# Shaping a nanobody to a Sutterella gp18 domain

A surface that mixes hydrophobic side chains, exposed backbone and charged groups poses a chemical problem: a binder must cover the greasy parts without stranding the polar ones. Here the surface belongs to a cyanophage baseplate Pam3 plug gp18 domain-containing protein from Sutterella, and the binder is a nanobody. All structures and binding effects come from computation, not experiment.

Target sequence: MIRIPLQTLPNQEFSIVLDGQNCVINLRQMGGFLYLTLTADEVKICDSHVCRTMSPIPVWNTPDFAGRLFFLDSGGKSASPQYDALGDRFTLNYATEEEWRALTA

Starting nanobody: QVQLVESGGGLVQAGGSLRLSCGASGTDFELDSMGWYRQASGKQRELVASIFDNGLPIYADSVKGRFTISRDNAKNTVYLQMNSLKPEDTAVYYCKASAVVSRKLYEYWGQGTQVTVSS

Predicted structure:
Amino acid sequence: MIRIPLQTLPNQEFSIVLDGQNCVINLRQMGGFLYLTLTADEVKICDSHVCRTMSPIPVWNTPDFAGRLFFLDSGGKSASPQYDALGDRFTLNYATEEEWRALTA
Amino acid sequence: QVQLVESGGGLVQAGGSLRLSCGASGTDFELDSMGWYRQASGKQRELVASIFDNGLPIYADSVKGRFTISRDNAKNTVYLQMNSLKPEDTAVYYCKASAVVSRKLYEYWGQGTQVTVSS
Repeated sequence: MIRIPLQTLPNQEFSIVLDGQNCVINLRQMGGFLYLTLTADEVKICDSHVCRTMSPIPVWNTPDFAGRLFFLDSGGKSASPQYDALGDRFTLNYATEEEWRALTA
Repeated sequence: QVQLVESGGGLVQAGGSLRLSCGASGTDFELDSMGWYRQASGKQRELVASIFDNGLPIYADSVKGRFTISRDNAKNTVYLQMNSLKPEDTAVYYCKASAVVSRKLYEYWGQGTQVTVSS
């Protein structure tokens, strides 16, 4: 498992290499919700997924992505991620499928 | 170069306890997670336990309630307390650490320590 560094911004997009895959992550705040779009090796894994604490991204296991993204609330409230506390209170994390199953078992 | 050094393996009777340690050196960046995998003879390497730098632990089902993972961030050291050991826990135990550096995931592995549980 690793933490993906985020900026405290309402909109951001960046590339990251996860388990040998070239990923593009887009985060966009729209009103009260944060949306995530993930592309892995030029395959769109999800488009405008509504971010929730401990909600897996993608929702279902796929051969096109090696693991899962998920948000944690370090404040312990299981609140929905908001742009103004990204990278501090709200962290985006990556787990392999095995790690994700162990986390949620 | 990041180096992981395991210690604490050995031979123990069933029902006994061992404590594994793994120290990380050669890093000027934070390790996001540290943990333990094991490989029994003729089997694939499997997750045992892992812990984030914020203290969030995960455990394989086969070790829940018997094993406890902990971490000292100041020392870059992870510990695995193994209680109520069974012959099925016999394996080489590998330390793993993970980090993101310059937008790339890196994984580091120790050389492994043998744990043998006799009946």

Numbering is sequential along each chain, not by an antibody scheme. Initially, the binder's CDR1 and CDR2 loops meet the target's N-terminus, CDR3 runs along a target strand, and the framework and CDR2 face a helix. Each design mutates the incumbent, the best nanobody so far.

## Around the target's N-terminus

Mutating valine 100 to threonine weakens predicted affinity. This CDR3 valine packs against target Ile2, whereas threonine touches Pro5 and hydrogen-bonds to the Arg3 backbone. Binder Arg103 also loses its backbone pairing with target Val17. The new polar bond apparently cannot repay these losses, and valine stays.

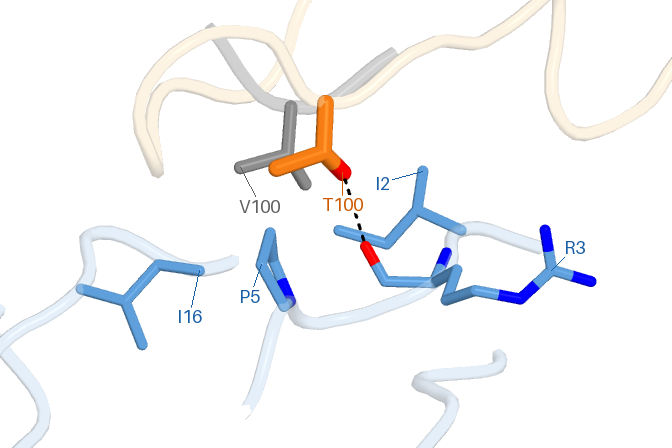
Valine 100 to threonine near target Ile2, Arg3 and Pro5, with the old side chain gray, the new one orange and target residues blue. The close-ups each come from a single predicted structure, whose polar contacts are dashed; only those that persist from model to model count as bonds in the text.

When phenylalanine 52 to methionine and arginine 103 to tyrosine are introduced together, predicted binding improves. In CDR2, Met52 keeps contact with target Met1 and Asn93 while exchanging Ile2 for Arg3. In CDR3, Tyr103 gives up target Ile16 and the Val17 pairing but packs on Ile4, Pro5 and Phe14, a nonpolar patch that plausibly suits a ring. Neither mutation can be credited alone; both enter the incumbent.

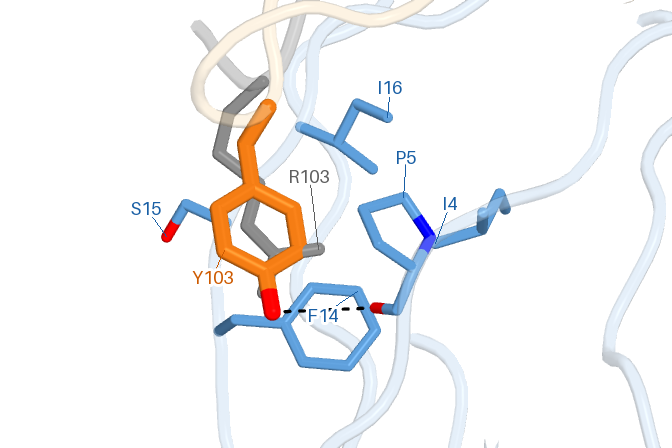
Arginine 103 to tyrosine beside target Ile4, Pro5 and Phe14.

Following methionine 52 to tyrosine and aspartate 53 to valine, computed binding is greatly reduced. Tyr52 adds hydrogen bonds to target Asn93 and the Ile2 and Arg3 backbone, but Val53 cannot maintain the aspartate's salt bridge to Arg3. That loss may matter, although binder Glu30 forms a substitute bridge. The incumbent stands.

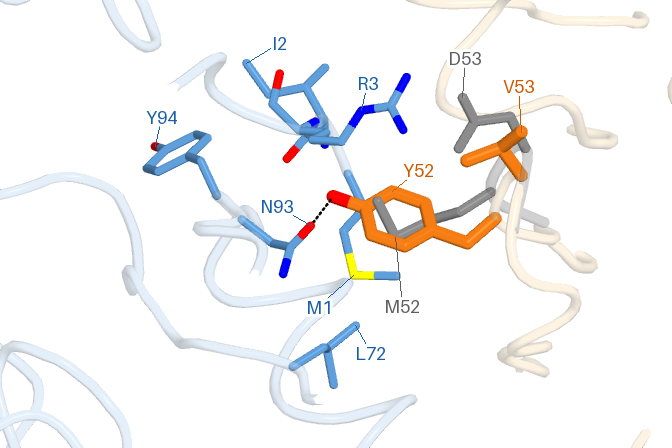
Methionine 52 to tyrosine and aspartate 53 to valine around target Met1, Arg3 and Asn93.

The outcome of serine 33 to isoleucine with valine 100 to tyrosine is a large predicted loss of binding. In CDR1, Ile33 replaces a hydrogen bond to the target's Met1 backbone with packing on Ile2 and Arg3. Tyr100 leaves target Ile2 for Ile16, and the nanobody shifts, separating its framework Leu47 from target Glu98. The added bulk may fit poorly, and the pair is discarded.

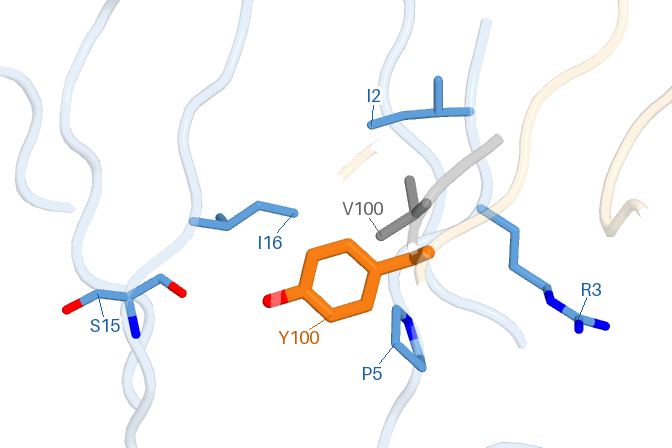
Valine 100 to tyrosine near target Ile2, Pro5 and Ile16.

Mutating serine 33 to phenylalanine and tyrosine 59 to phenylalanine leaves predicted affinity about as it is. Phe33 trades the serine's hydrogen bond for packing across target Met1, Ile2, Arg3 and Asn93, while binder position 59 only grazes the helix. The nanobody again shifts away from target Glu98, so such a shift need not be costly. The incumbent is retained.

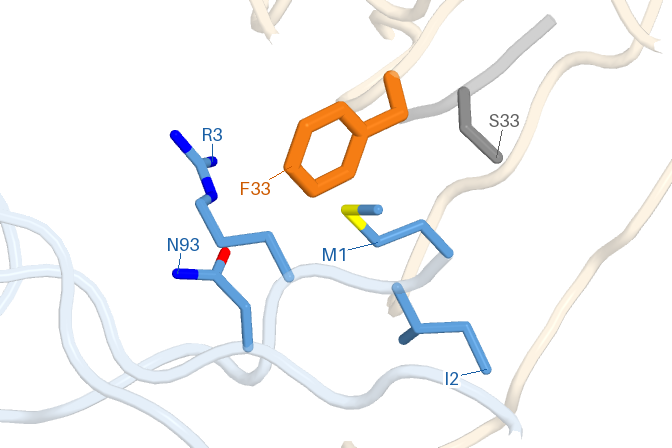
Serine 33 to phenylalanine among target Met1, Ile2, Arg3 and Asn93.

## Along the target strand and its flanks

When asparagine 54 to serine and tyrosine 103 to glutamine are introduced, modelled binding is sharply weakened. Binder Asn54 has only a glancing contact with target Leu72 to lose. Gln103, however, merely brushes the strand, giving up the tyrosine's packing on target Ile4, Pro5 and Phe14 and its hydrogen bond to Pro5. Removing the ring is the likelier cause, and neither mutation is kept.

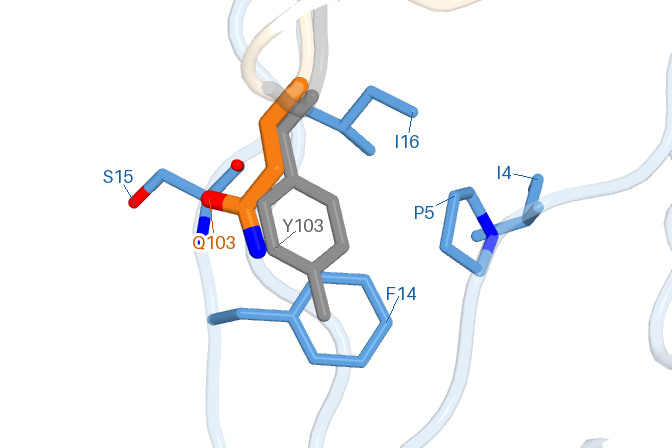
Tyrosine 103 to glutamine beside target Pro5, Phe14 and Ile16.

Following leucine 31 to phenylalanine and leucine 105 to methionine, predicted binding is enhanced. Binder position 31 makes no lasting target contact with either residue. In CDR3, the incumbent's Leu105 packs only on target Ile2, whereas Met105 also reaches Leu18, Asp19 and Tyr94 and pairs its backbone with Val17. A flexible nonpolar chain may settle better here, although binder Asp32 and Lys96 also regain contacts. Both mutations are carried forward.

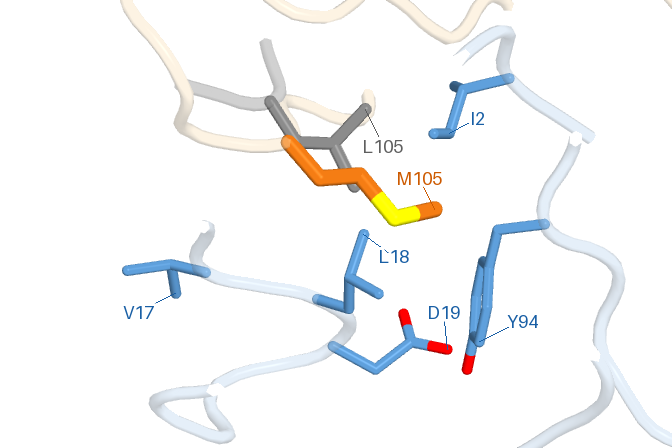
Leucine 105 to methionine among target Ile2, Leu18, Asp19 and Tyr94.

The outcome of glutamate 107 to asparagine is a predicted gain in binding. This CDR3 glutamate sits near target Asp19, placing like charges together. Asparagine is neutral and hydrogen-bonds to that aspartate, probably turning repulsion into attraction. Because the mutation comes alone, the gain can be assigned to it, and it joins the incumbent.

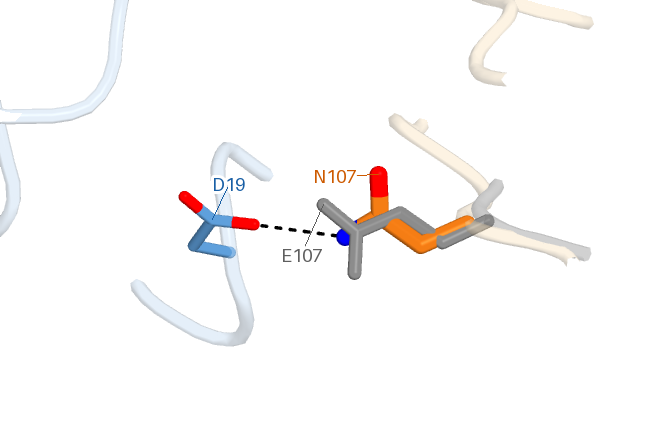
Glutamate 107 to asparagine next to target Asp19.

## Between the helix and the strand

Mutating tyrosine 59 to aspartate leaves predicted affinity essentially unchanged. Both side chains at this CDR2 position only skim target Ala102, which probably explains why such different chemistry is tolerated. Tyrosine stays.

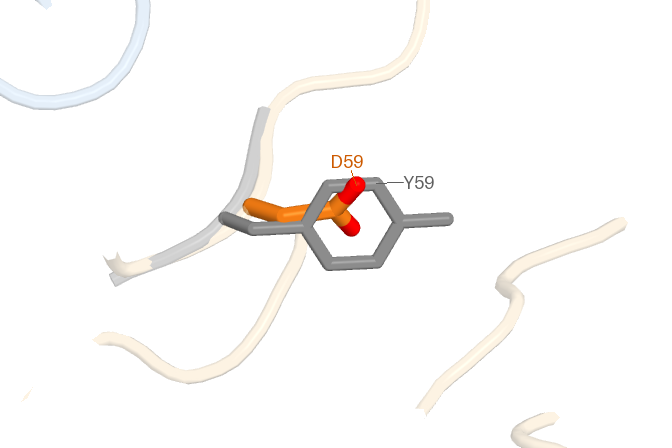
Tyrosine 59 to aspartate, with no target residue close enough to be drawn.

When lysine 104 to glutamate and methionine 105 to leucine are introduced, computed binding is weakened. Glu104 still packs on target Val17, and Leu105 preserves the methionine's contacts except Asp19. Binder Asp32 also loses its salt bridge to target Arg3. A new negative charge in the loop facing target Asp19 could contribute, but the contacts do not settle the cause. The incumbent stands.

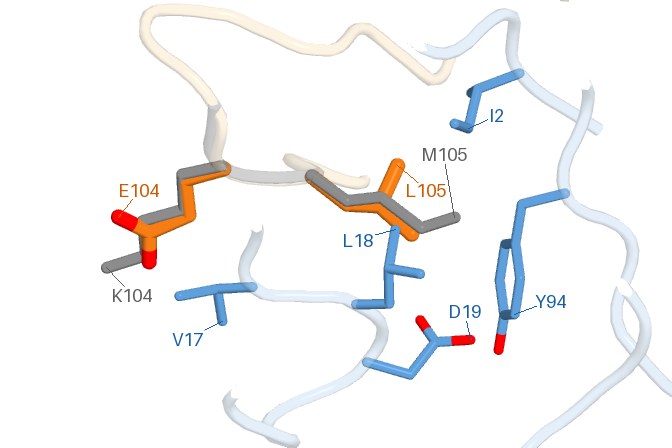
Methionine 105 to leucine and lysine 104 to glutamate near target Val17, Leu18 and Asp19.

Following aspartate 32 to proline and tyrosine 59 to phenylalanine, predicted binding is reduced. In CDR1, Pro32 still packs on target Ile2 but cannot form the salt bridge to Arg3. Since binder position 59 remains peripheral and has tolerated substitution, the proline is the likelier cause. Both mutations are dropped.

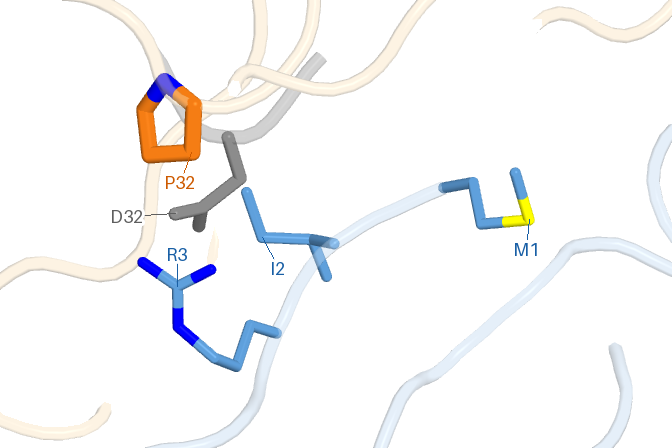
Aspartate 32 to proline beside target Met1, Ile2 and Arg3.

The outcome of serine 33 to asparagine with serine 98 to tyrosine is a steep loss of predicted binding. Asn33 preserves the serine's contacts with target Met1. In CDR3, Tyr98 packs on target Ile2 and hydrogen-bonds to Glu99, but binder Tyr37 loses its own bond to Glu99, and binder Asp32 loses its salt bridge. The large ring may displace established partners, and the pair is rejected.

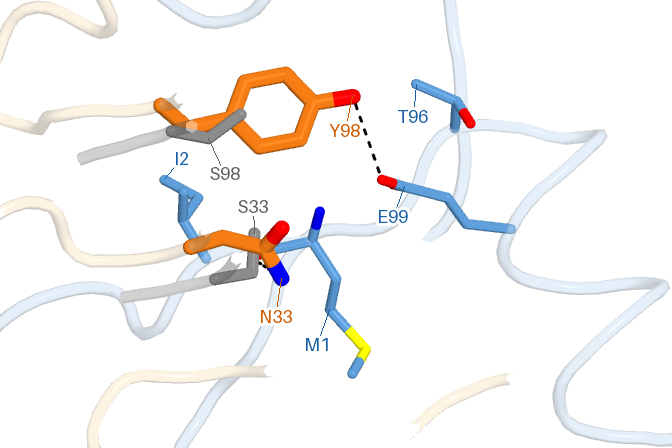
Serine 98 to tyrosine and serine 33 to asparagine near target Met1, Ile2 and Glu99.

Mutating aspartate 32 to glutamine and methionine 105 to threonine weakens predicted affinity. Gln32 hydrogen-bonds to the target's Arg3 backbone but offers no complementary charge. The short, polar Thr105 touches target Ile2 and Ile16 but no longer reaches Leu18, Asp19 or Tyr94, and binder Tyr103 loses its pairing with target Val17. Either mutation could be responsible; neither is kept.

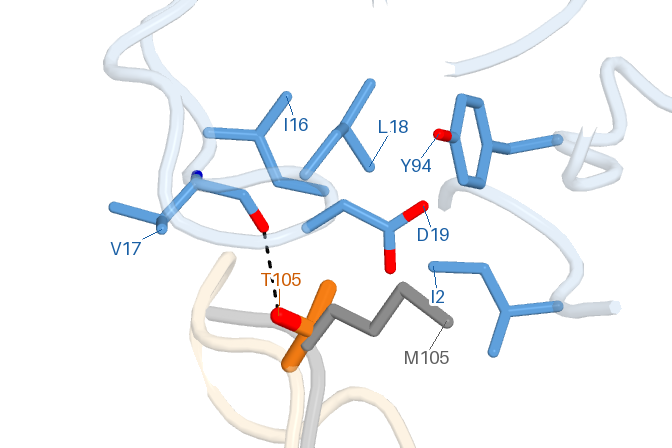
Methionine 105 to threonine among target Ile2, Ile16, Leu18 and Tyr94.

When tyrosine 103 to aspartate and asparagine 107 to glycine are introduced, modelled binding is weakened. Asp103 retains backbone pairing with target Val17 but abandons the packing on Pro5, Phe14 and Ile16. Gly107 has no side chain to bond with target Asp19. Both losses plausibly count, and the incumbent is unchanged.

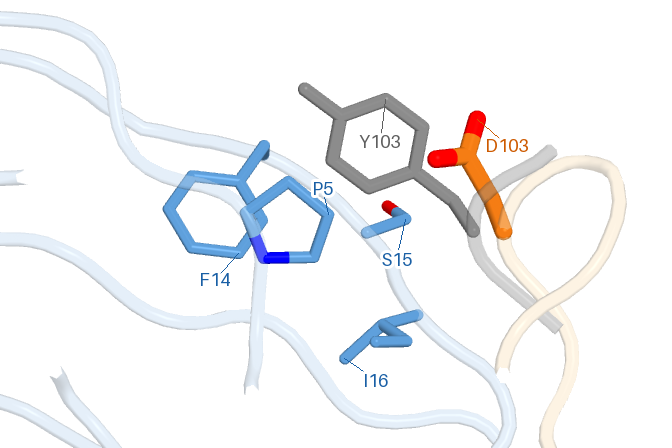
Tyrosine 103 to aspartate beside target Pro5, Phe14 and Ile16.

Following serine 33 to tryptophan and isoleucine 58 to lysine, predicted binding falls markedly. In CDR2, Ile58 spans target Met1 and the helix residues Glu99, Ala102 and Leu103; lysine keeps only Leu103. Trp33 packs on target Met1 and Glu99 but loses the serine's hydrogen bond. A charge probably suits the largely nonpolar site at 58 poorly, though the tryptophan may share the blame. The pair is discarded.

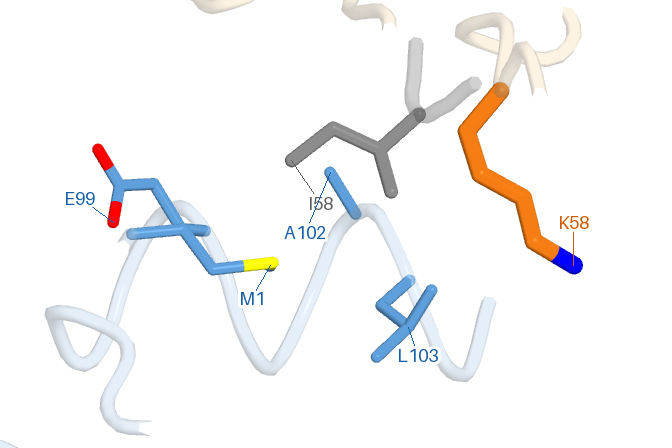
Isoleucine 58 to lysine near target Met1, Glu99, Ala102 and Leu103.

The outcome of aspartate 32 to tryptophan with methionine 52 to leucine is a large loss of computed binding. Trp32 finds no stable contact, forfeiting the salt bridge to target Arg3. Leu52 packs on target Ile2 instead of Met1, and binder Ser33 also lets go of Met1. The hold on the N-terminus appears to loosen, and the incumbent remains.

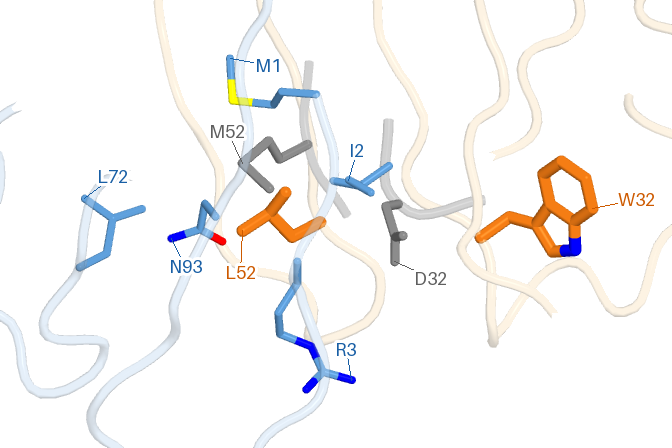
Methionine 52 to leucine and aspartate 32 to tryptophan around target Met1, Ile2 and Arg3.

Mutating tyrosine 103 to tryptophan and lysine 104 to arginine makes no real difference to predicted affinity. Trp103 covers the same target residues, Pro5, Phe14 and Ile16, and Arg104 still packs on Val17. Preserving the aromatic ring and positive charge seems to preserve the interaction, so the incumbent is retained.

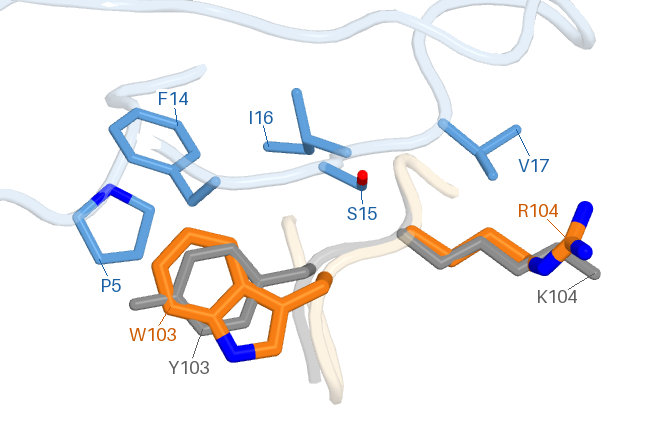
Tyrosine 103 to tryptophan and lysine 104 to arginine along target Pro5, Phe14, Ile16 and Val17.

## The interface as a whole

The best design carries Phe31, Met52, Tyr103, Met105 and Asn107. It is predicted to bind far better than the starting nanobody, and its interface is modelled with confidence.

Final nanobody: QVQLVESGGGLVQAGGSLRLSCGASGTDFEFDSMGWYRQASGKQRELVASIMDNGLPIYADSVKGRFTISRDNAKNTVYLQMNSLKPEDTAVYYCKASAVVSYKMYNYWGQGTQVTVSS

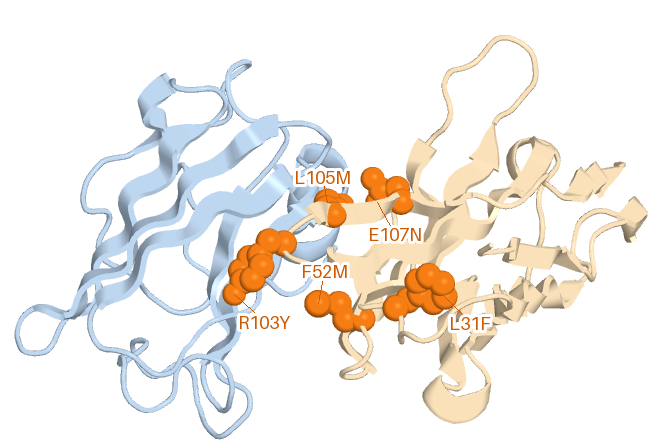
The final complex, with the target pale blue, the binder pale orange and side chains that differ from the start as orange spheres.

Along the target strand, the predictions favor an aromatic residue at binder position 103 over target Pro5, Phe14 and Ile16, methionine at 105 reaching Leu18 and Tyr94, and backbone pairing with Val17. Beside target Asp19, they favor neutral, hydrogen-bonding asparagine at 107 over glutamate.

At the target's N-terminus, they favor binder aspartates at 32 and 53 facing Arg3, valine at 100 against Ile2, and methionine at 52 against Met1. At the target helix, the preferred design keeps nonpolar Ile58 and the framework bonds from Tyr37 to target Glu99 and Leu47 to target Glu98. Binder position 59 is permissive.

The predictions disfavor threonine at binder position 100, shorter polar residues at 103 or 105, a charge at 58, and tyrosine at 98 or 100. Most of these preferences rest on paired mutations, so they are less certain than the single-mutation results for Val100 and Asn107.